# Fitting a minibinder to the strand edge of a ferredoxin domain

A protein surface that mixes exposed backbone, nonpolar side chains and positive charges poses an awkward chemical problem. A partner has to displace water from it without leaving polar groups unsatisfied or forcing atoms too close together. The target here, a (2Fe-2S) ferredoxin domain-containing protein from Methylobacterium, presented such a surface to a 73-residue minibinder.

Target sequence: MSGSGDVQRRRPKAASAPWNDLVVVCAKCAKRQGIGKVRKDLKRALKRTRPDRKVRVVETGCLGLCPKRSLTFATAASLRAGRLVVLDPATEAEAMAQVLVPDPAS

Starting binder: GDDWEFKASFNFDPDDDDDATGVLIKKGDNLIITFDDKGRTTTFIYPAKKNRLSMILIFIEAIMRYIQLLANQ

Modelled complex:
């Protein structure tokens, strides 16, 4: 039952895991479109566009911008630039995937 | 004072059941991030930042680290 209590040894090794990609979606913005459907469709699209990466789609509370009839997303890259990504809910999931996690060579 | 919180739900398995939640709490000069996976809690503490998006970035990076740590256990 005892978890890790070794606080003074907190030197997590930087893992070279392929999971460094995380797409965050505002649950409030996705509420009327069905947040489960948005997550599933986007996860499926990301498997097709970036099969070399494991990208998770995480739902969160409000990111500070929730326009009507829109989906608001964030990634680590967009947040480092101080920006959010706002997409039309009618956007095809593969197009969403390419905007959020673009191909590095293209 | 100017405390606020920000929640996320995520899964470890892409088969889509939410397995865990995370809460970011800003309290004074500290960000307190607590993850809960079926009653198991894990807490991280970071210095607060000046703007909200920078603090959300810290939270997102903590989620990725947490997922990786649990996948390795």
């Amino acid at each position: 039952m005892s978890g890790s209590g070794d606080v003074q040894r907190r030197r997590p090794k930087a893992a070279s895991a392929p999971w460094n990609d995380l797409v965050v979606v505002c649950a409030k913005c996705a509420k009327r479109q069905g947040i489960g459907k948005v997550r599933k469709d986007l996860k499926r699209a990301l498997k097709r566009t970036r099969p070399d990466r494991k990208v998770r789609v995480v739902e969160t509370g409000c990111l500070g911008l929730c326009p009507k009839r829109s989906l608001t997303f964030a990634t680590a890259a967009s947040l480092r630039a101080g920006r959010l990504v706002v997409l039309d809910p009618a956007t095809e999931a593969e197009a969403m995937a390419q905007v959020l996690v673009p191909d590095p060579a293209s | 004072g100017d405390d606020w919180e920000f929640k996320a739900s995520f899964n470890f398995d892409p088969d889509d059941d939410d397995d865990a939640t995370g809460v970011l709490i800003k309290k004074g000069d500290n960000l307190i991030i607590t993850f809960d996976d079926k009653g198991r809690t894990t807490t991280f503490i970071y210095p607060a930042k000046k703007n909200r998006l920078s603090m959300i970035l810290i939270f997102i990076e903590a989620i990725m680290r947490y997922i990786q740590l649990l996948a390795n256990q």

All structures and mutation effects came from computational predictions, and none was measured.

In the starting model, the binder's first strand paired with the target through backbone hydrogen bonds, from binder K7 and S9 to target G61 and E59. The binder's helix lay across target L22, V24, L63 and L79. Each variant was made from the best design so far, called the baseline, and compared with it.

## I67M + Q68Y

The I67M + Q68Y variant had diminished predicted binding. In the baseline helix, I67 rested against target R56, while Q68 only grazed target A17 and W19. The variant could not be placed reliably on the target, so its contacts offered no explanation, and neither the flexible methionine nor the bulky tyrosine could be singled out. The starting design remained the baseline.

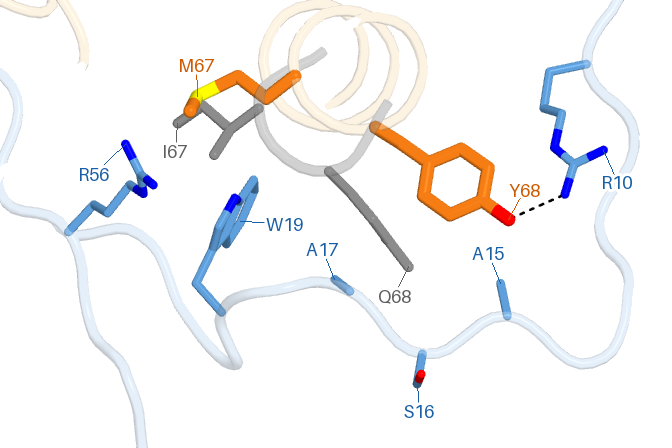
I67M + Q68Y near target A17, W19 and R56, with old side chains in gray, new ones in orange and target residues in blue. The close-ups each come from a single predicted structure, whose polar contacts are dashed; only those that persist from model to model count as bonds in the text.

## A8E + F10L

For A8E + F10L, the result was a large loss in predicted binding. On the binder's strand, A8 had lightly touched target V58, E59 and T60, and F10 had packed against V58. No dependable pose emerged. A glutamate near target E59 might have been repelled, and leucine might have covered V58 less fully than the ring did, but these effects were not separated.

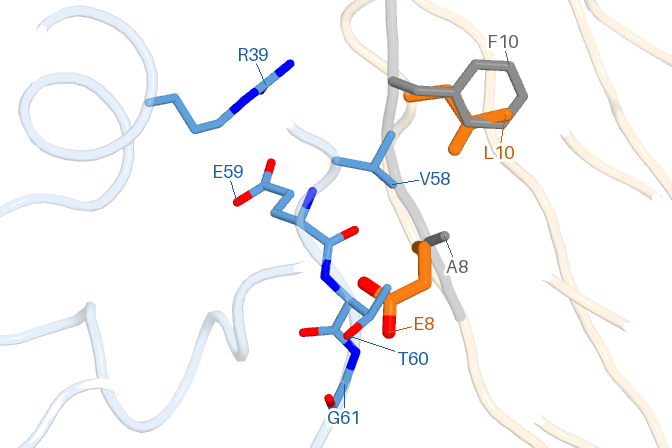
A8E + F10L, laid onto the baseline pose, beside target R39, V58, E59 and T60.

## P14F + I60F

After P14F + I60F, modelled binding moved downward. Binder P14, in a loop, had leaned on target K54, and binder I60 had sat among target L22, V24 and L79. The variant's placement was uncertain. An aromatic ring may have fitted that aliphatic patch poorly, although removing proline's restraint on the loop could also have mattered.

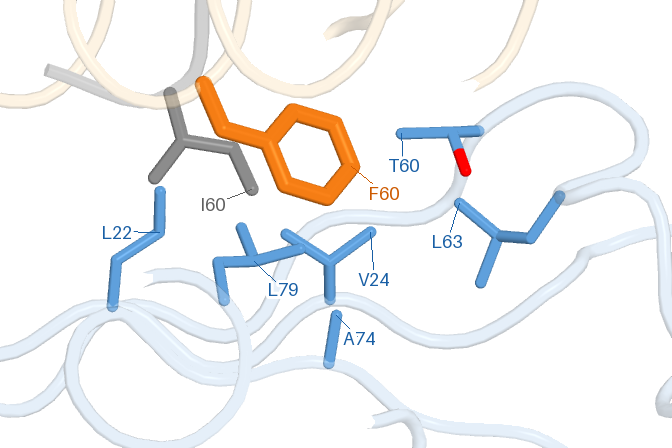
I60F among target L22, V24, L63 and L79.

## F6E

F6E produced much weaker predicted binding. Binder F6 had covered target T60, G61 and L63, and with glutamate there the complex had no reliable arrangement. Because this mutation came alone, the loss belonged to position 6. The likely cost was exchanging nonpolar packing for a carboxylate, which is expensive to remove from water without a compensating partner.

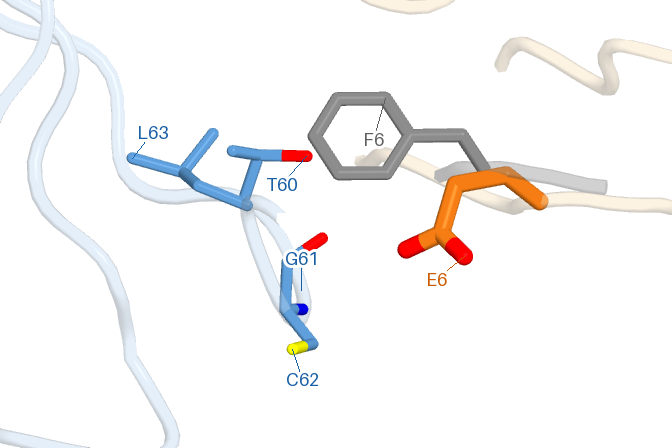
F6E beside target T60, G61, C62 and L63.

## A8H + N11E

Under A8H + N11E, the interface was predicted to become far weaker. The binder's small A8 had lain close to the target strand, and its N11 had hydrogen-bonded to target K43. The new contacts could not be established. Histidine may have crowded the paired strands, but this variant alone could not assign the loss to either mutation.

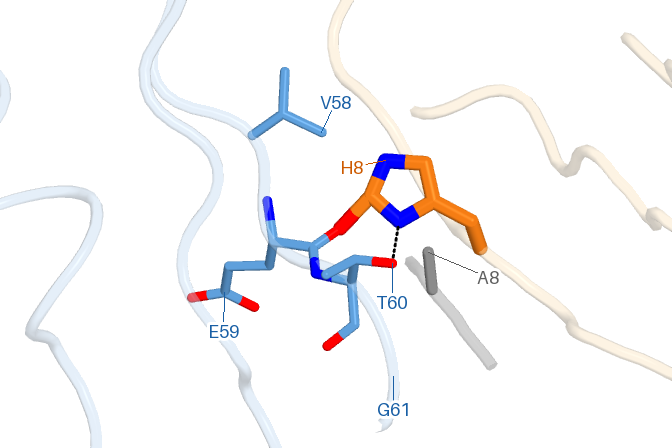
A8H next to target V58, E59, T60 and G61.

## Q68S

The Q68S variant roughly preserved predicted binding. Binder Q68 had only brushed target A17 and W19, and the shorter serine made no persistent contact. Although the pose shifted, the glutamine's glancing contacts apparently contributed little. The baseline stayed as it was.

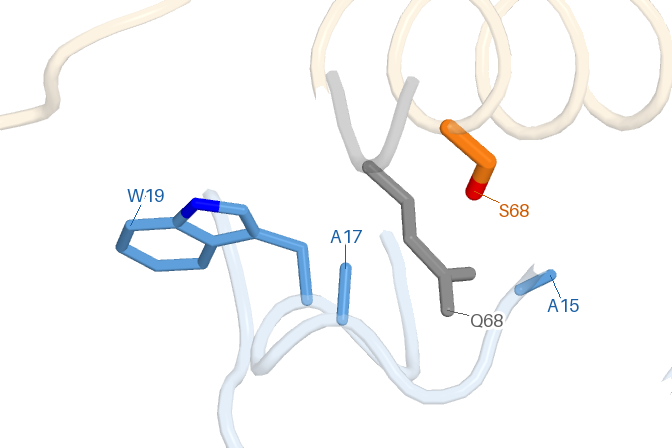
Q68S near target A15, A17 and W19.

## P14D + R52A + L57F

For P14D + R52A + L57F, the computed result was a loss relative to the baseline. Binder P14 had touched target K54, binder R52 had hydrogen-bonded to the backbone of target C62, and binder L57 had packed against target A76, L79 and R80. With loop packing, a polar contact and helix packing altered together, and no trustworthy pose, the cause remained unresolved.

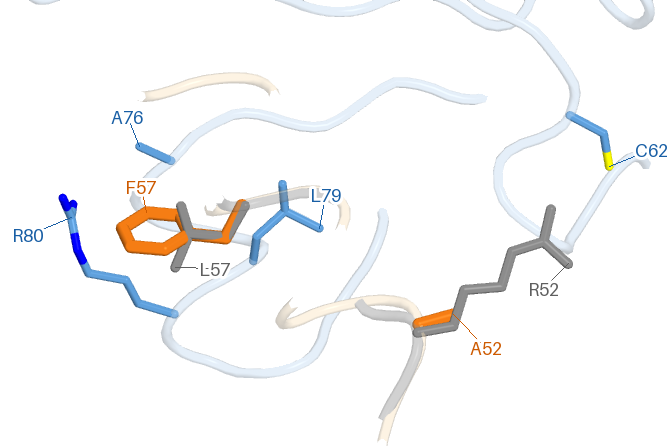
R52A and L57F, laid onto the baseline pose, with target C62, A76, L79 and R80.

## F6L

With F6L, modelled binding moved upward. Leucine kept the packing against target T60 and G61 but no longer reached L63, and the binder shifted. Its helix gained contacts, L53 with target R83 and I56 with target L79. Meanwhile, binder P14 lost its packing against target K54, and binder R52 lost its hydrogen bond to target C62.

A smaller side chain that was still nonpolar may have let the helix settle more favorably, an example of how one mutation can act across an interface. F6L was carried forward in the new baseline.

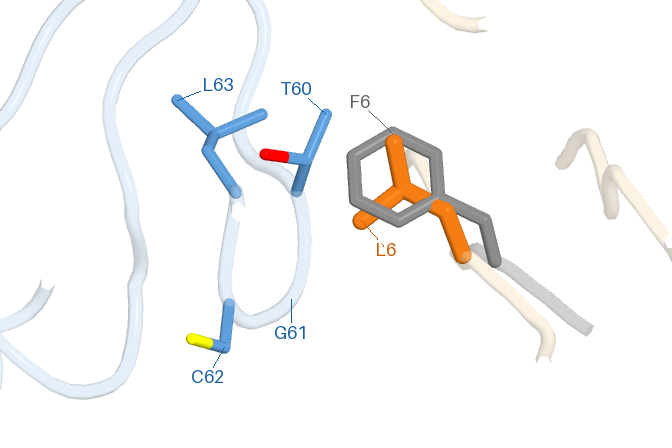
F6L beside target T60, G61, C62 and L63.

## L53S

L53S produced weaker predicted binding. Binder L53 had nestled against target L79, G82, R83 and L84, whereas serine reached only G82. Binder S9 picked up packing against target E59, but that did not compensate. The short, polar serine probably left uncovered a surface that leucine had buried.

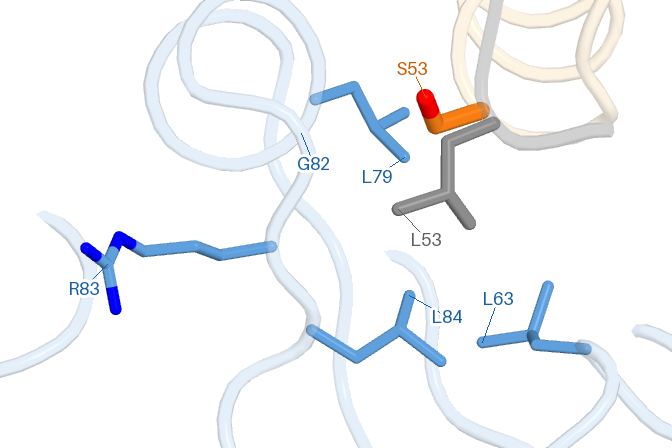
L53S with target L79, G82, R83 and L84.

## K7G + E61D

Under K7G + E61D, the modelled interface became weaker. Binder G7 retained the hydrogen bond to target G61, which needs only backbone atoms. Binder D61, however, lost the salt bridge that E61 had made with target R80, plausibly because aspartate is one methylene shorter. Glycine also favors strands poorly, so either mutation could have been responsible.

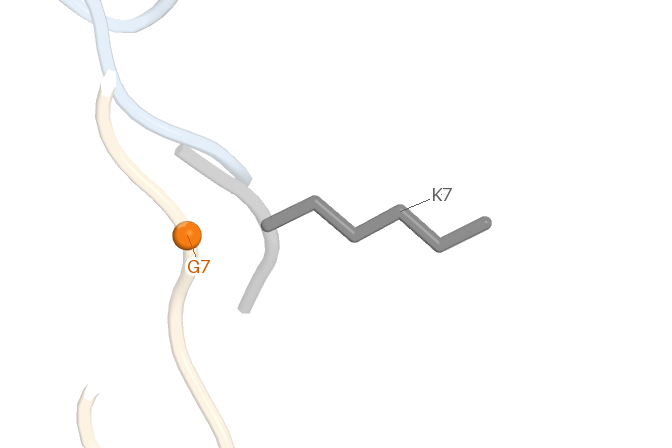
K7G on the binder, with no target residue close enough to be drawn.

## L6M + L53F

The L6M + L53F variant had sharply diminished predicted binding. Binder M6 touched target T60 and L63, where leucine had touched T60 and G61. Binder F53 met the same target residues as L53 had: L79, G82, R83 and L84. These modest differences did not explain so large a loss; keeping the same neighbors does not guarantee an equally good fit.

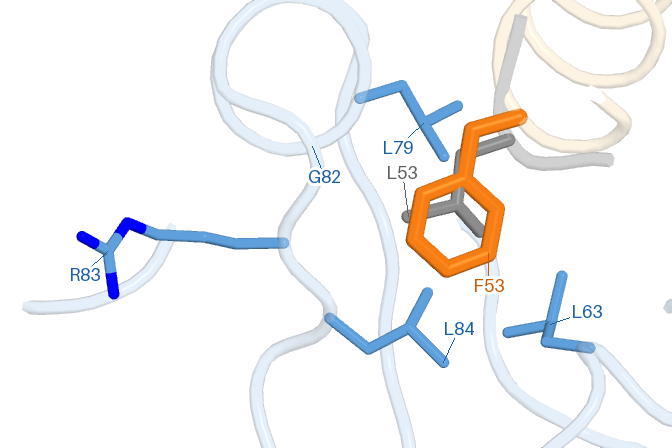
L53F against target L79, G82, R83 and L84.

## L6Y

For L6Y, the result was a large predicted loss against the baseline. Binder L6 had fitted against target T60 and G61, but the tyrosine variant had no well-defined position on the target. Tyrosine restored aromatic bulk and added a hydroxyl that may have lacked a partner. This agreed with the earlier preference for leucine over phenylalanine and with the poor showing of glutamate.

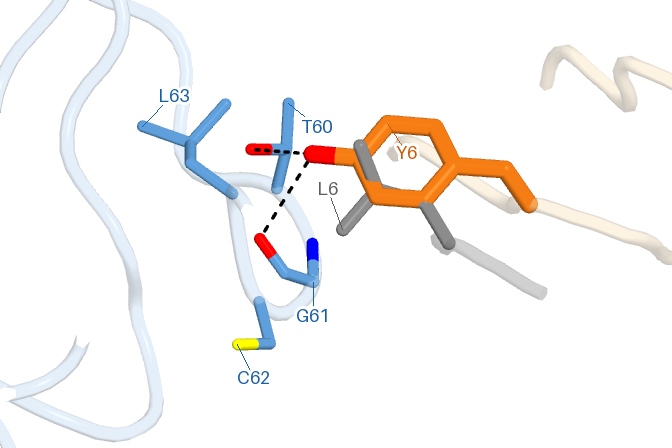
L6Y beside target T60, G61, C62 and L63.

## K7H + R52H

After K7H + R52H, computed binding moved downward. Binder H7 kept the backbone hydrogen bond to target G61. Binder R52 had by now only skimmed target L63 and G64, and H52 skimmed just L63. The contacts changed too little to account for the decline, and the F6L design remained the baseline.

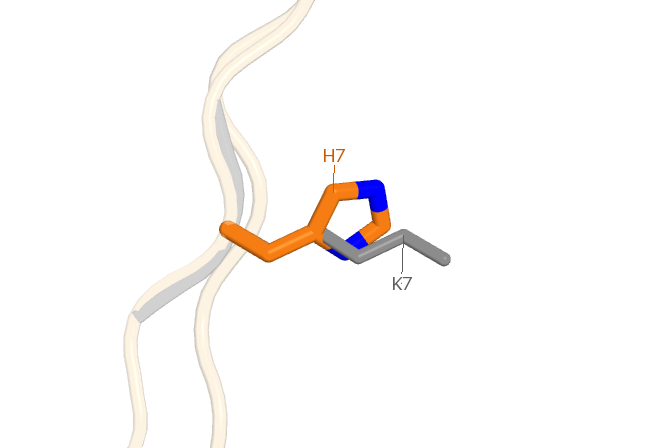
K7H, with the old binder laid onto the new pose and no target residue near enough to be drawn.

## L6F + A8V + D18G

L6F + A8V + D18G produced much weaker predicted binding. Binder F6 still met target T60 and G61, V8 pressed against target V58 and T60, and binder position 18 had no lasting contact before or after. Hydrogen bonds appeared from the backbones of binder K7 and P14 to target T60 and K43, and from binder R52 to the backbone of target C62.

The added contacts therefore did not explain the outcome. Undoing F6L probably contributed, while crowding by valine or a loop loosened by glycine remained possible.

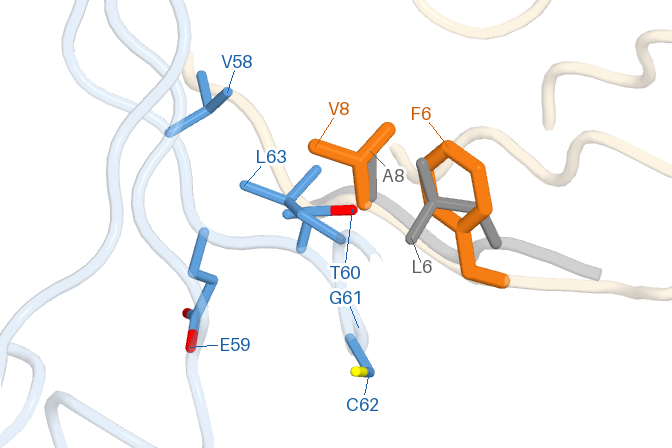
L6F and A8V along target V58, T60, G61 and L63.

## S9I + F12P

Under S9I + F12P, the interface was predicted to become stronger. Binder I9 kept the backbone hydrogen bond to target E59 and added packing against that residue. Binder P12 preserved the backbone hydrogen bond to target R56, and nearby N11 gained hydrogen bonds to target R39 and K43.

Isoleucine's branched side chain favors strands, and proline restricts a loop, so the pair may have held this segment in a suitable shape. Neither was tested alone, and both joined F6L in the baseline.

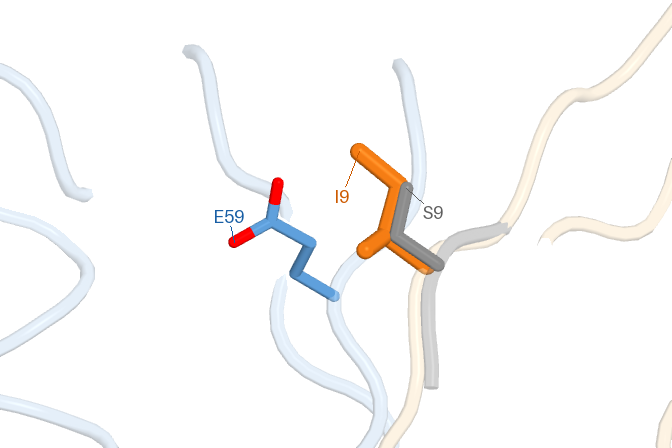
S9I beside target E59.

## N11E + I60M + E61A

The N11E + I60M + E61A variant had enhanced predicted binding. Binder E11 formed a salt bridge with target K43 in place of asparagine's hydrogen bonds to R39 and K43. Binder M60 retained contact with target L22, V24 and L79 and also reached T75, as suits a longer, flexible chain. Binder A61 gave up the salt bridge with target R80.

All three mutations were carried forward, with no way to divide the credit. The presence of N11E here suggested that histidine had been the liability in A8H + N11E, although the baseline had since changed.

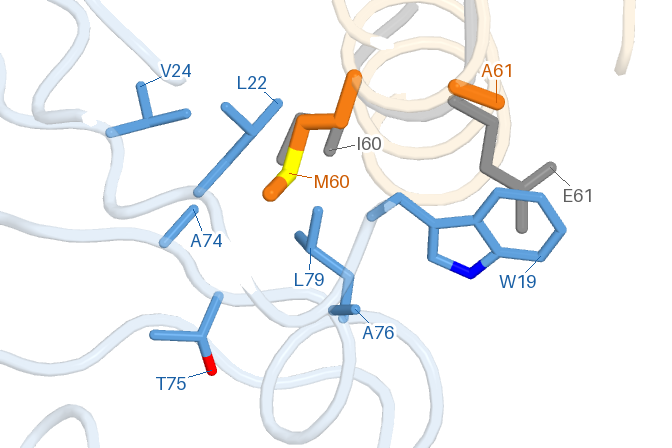
I60M and E61A near target L22, V24, T75 and L79.

## D19I + M60Y + I63Y

For D19I + M60Y + I63Y, the result was a large loss in modelled binding. Binder D19 had formed a salt bridge with target R39, M60 had covered the patch around target V24, and I63 had rested on target L22. No reliable complex was obtained. Isoleucine could not supply the salt bridge, and the tyrosines may have been too bulky or polar for the patch. None of these mutations was kept.

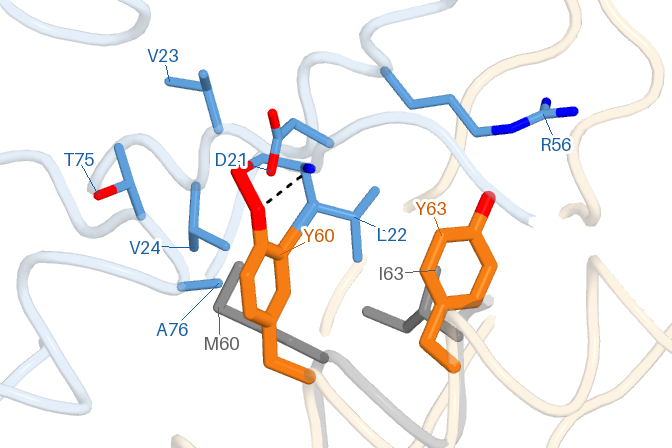
M60Y and I63Y near target L22, V24, R56 and T75.

## The resulting design

The best design carried F6L + S9I + N11E + F12P + I60M + E61A. It was predicted to bind far better than the start, and its interface was modelled with confidence.

Final binder: GDDWELKAIFEPDPDDDDDATGVLIKKGDNLIITFDDKGRTTTFIYPAKKNRLSMILIFMAAIMRYIQLLANQ

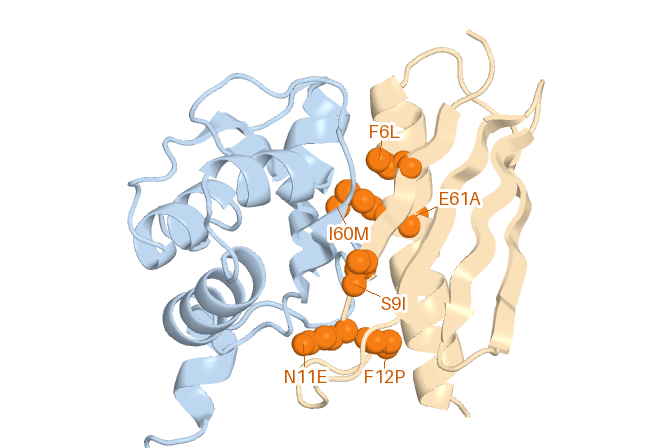
The whole final complex, with the target in pale blue, the binder in pale orange and side chains that differ from the start as orange spheres.

## What this target wants from a binder

The predictions favored a binder strand paired with target G61 and E59 through the backbones of positions 7 and 9. Leucine suited binder position 6 better than phenylalanine, tyrosine or glutamate. Binder F10 covered target V58, and the strand-forming I9 was favored together with the rigid P12. Beyond the strand, acidic side chains at binder positions 11 and 19 met target K43 and R39, while P14 lay against target K54 and R56.

On the helix, the predictions favored nonpolar, nonaromatic side chains. Binder L53, I56 and L57 surrounded target L79, with L53 directly supported by the loss on changing it to serine. Binder M60, I63 and M64 gathered around target L22, and I67 rested on target R56. The salt bridge from binder position 61 was dispensable, at least alongside N11E and I60M.

The clearest things to avoid were a carboxylate or an aromatic ring at binder position 6 and a small polar residue at 53. Every variant that enlarged binder A8, or put an aromatic ring at 53, 57, 60 or 63, also fared worse, but those warnings were less certain because the mutations always came in combination.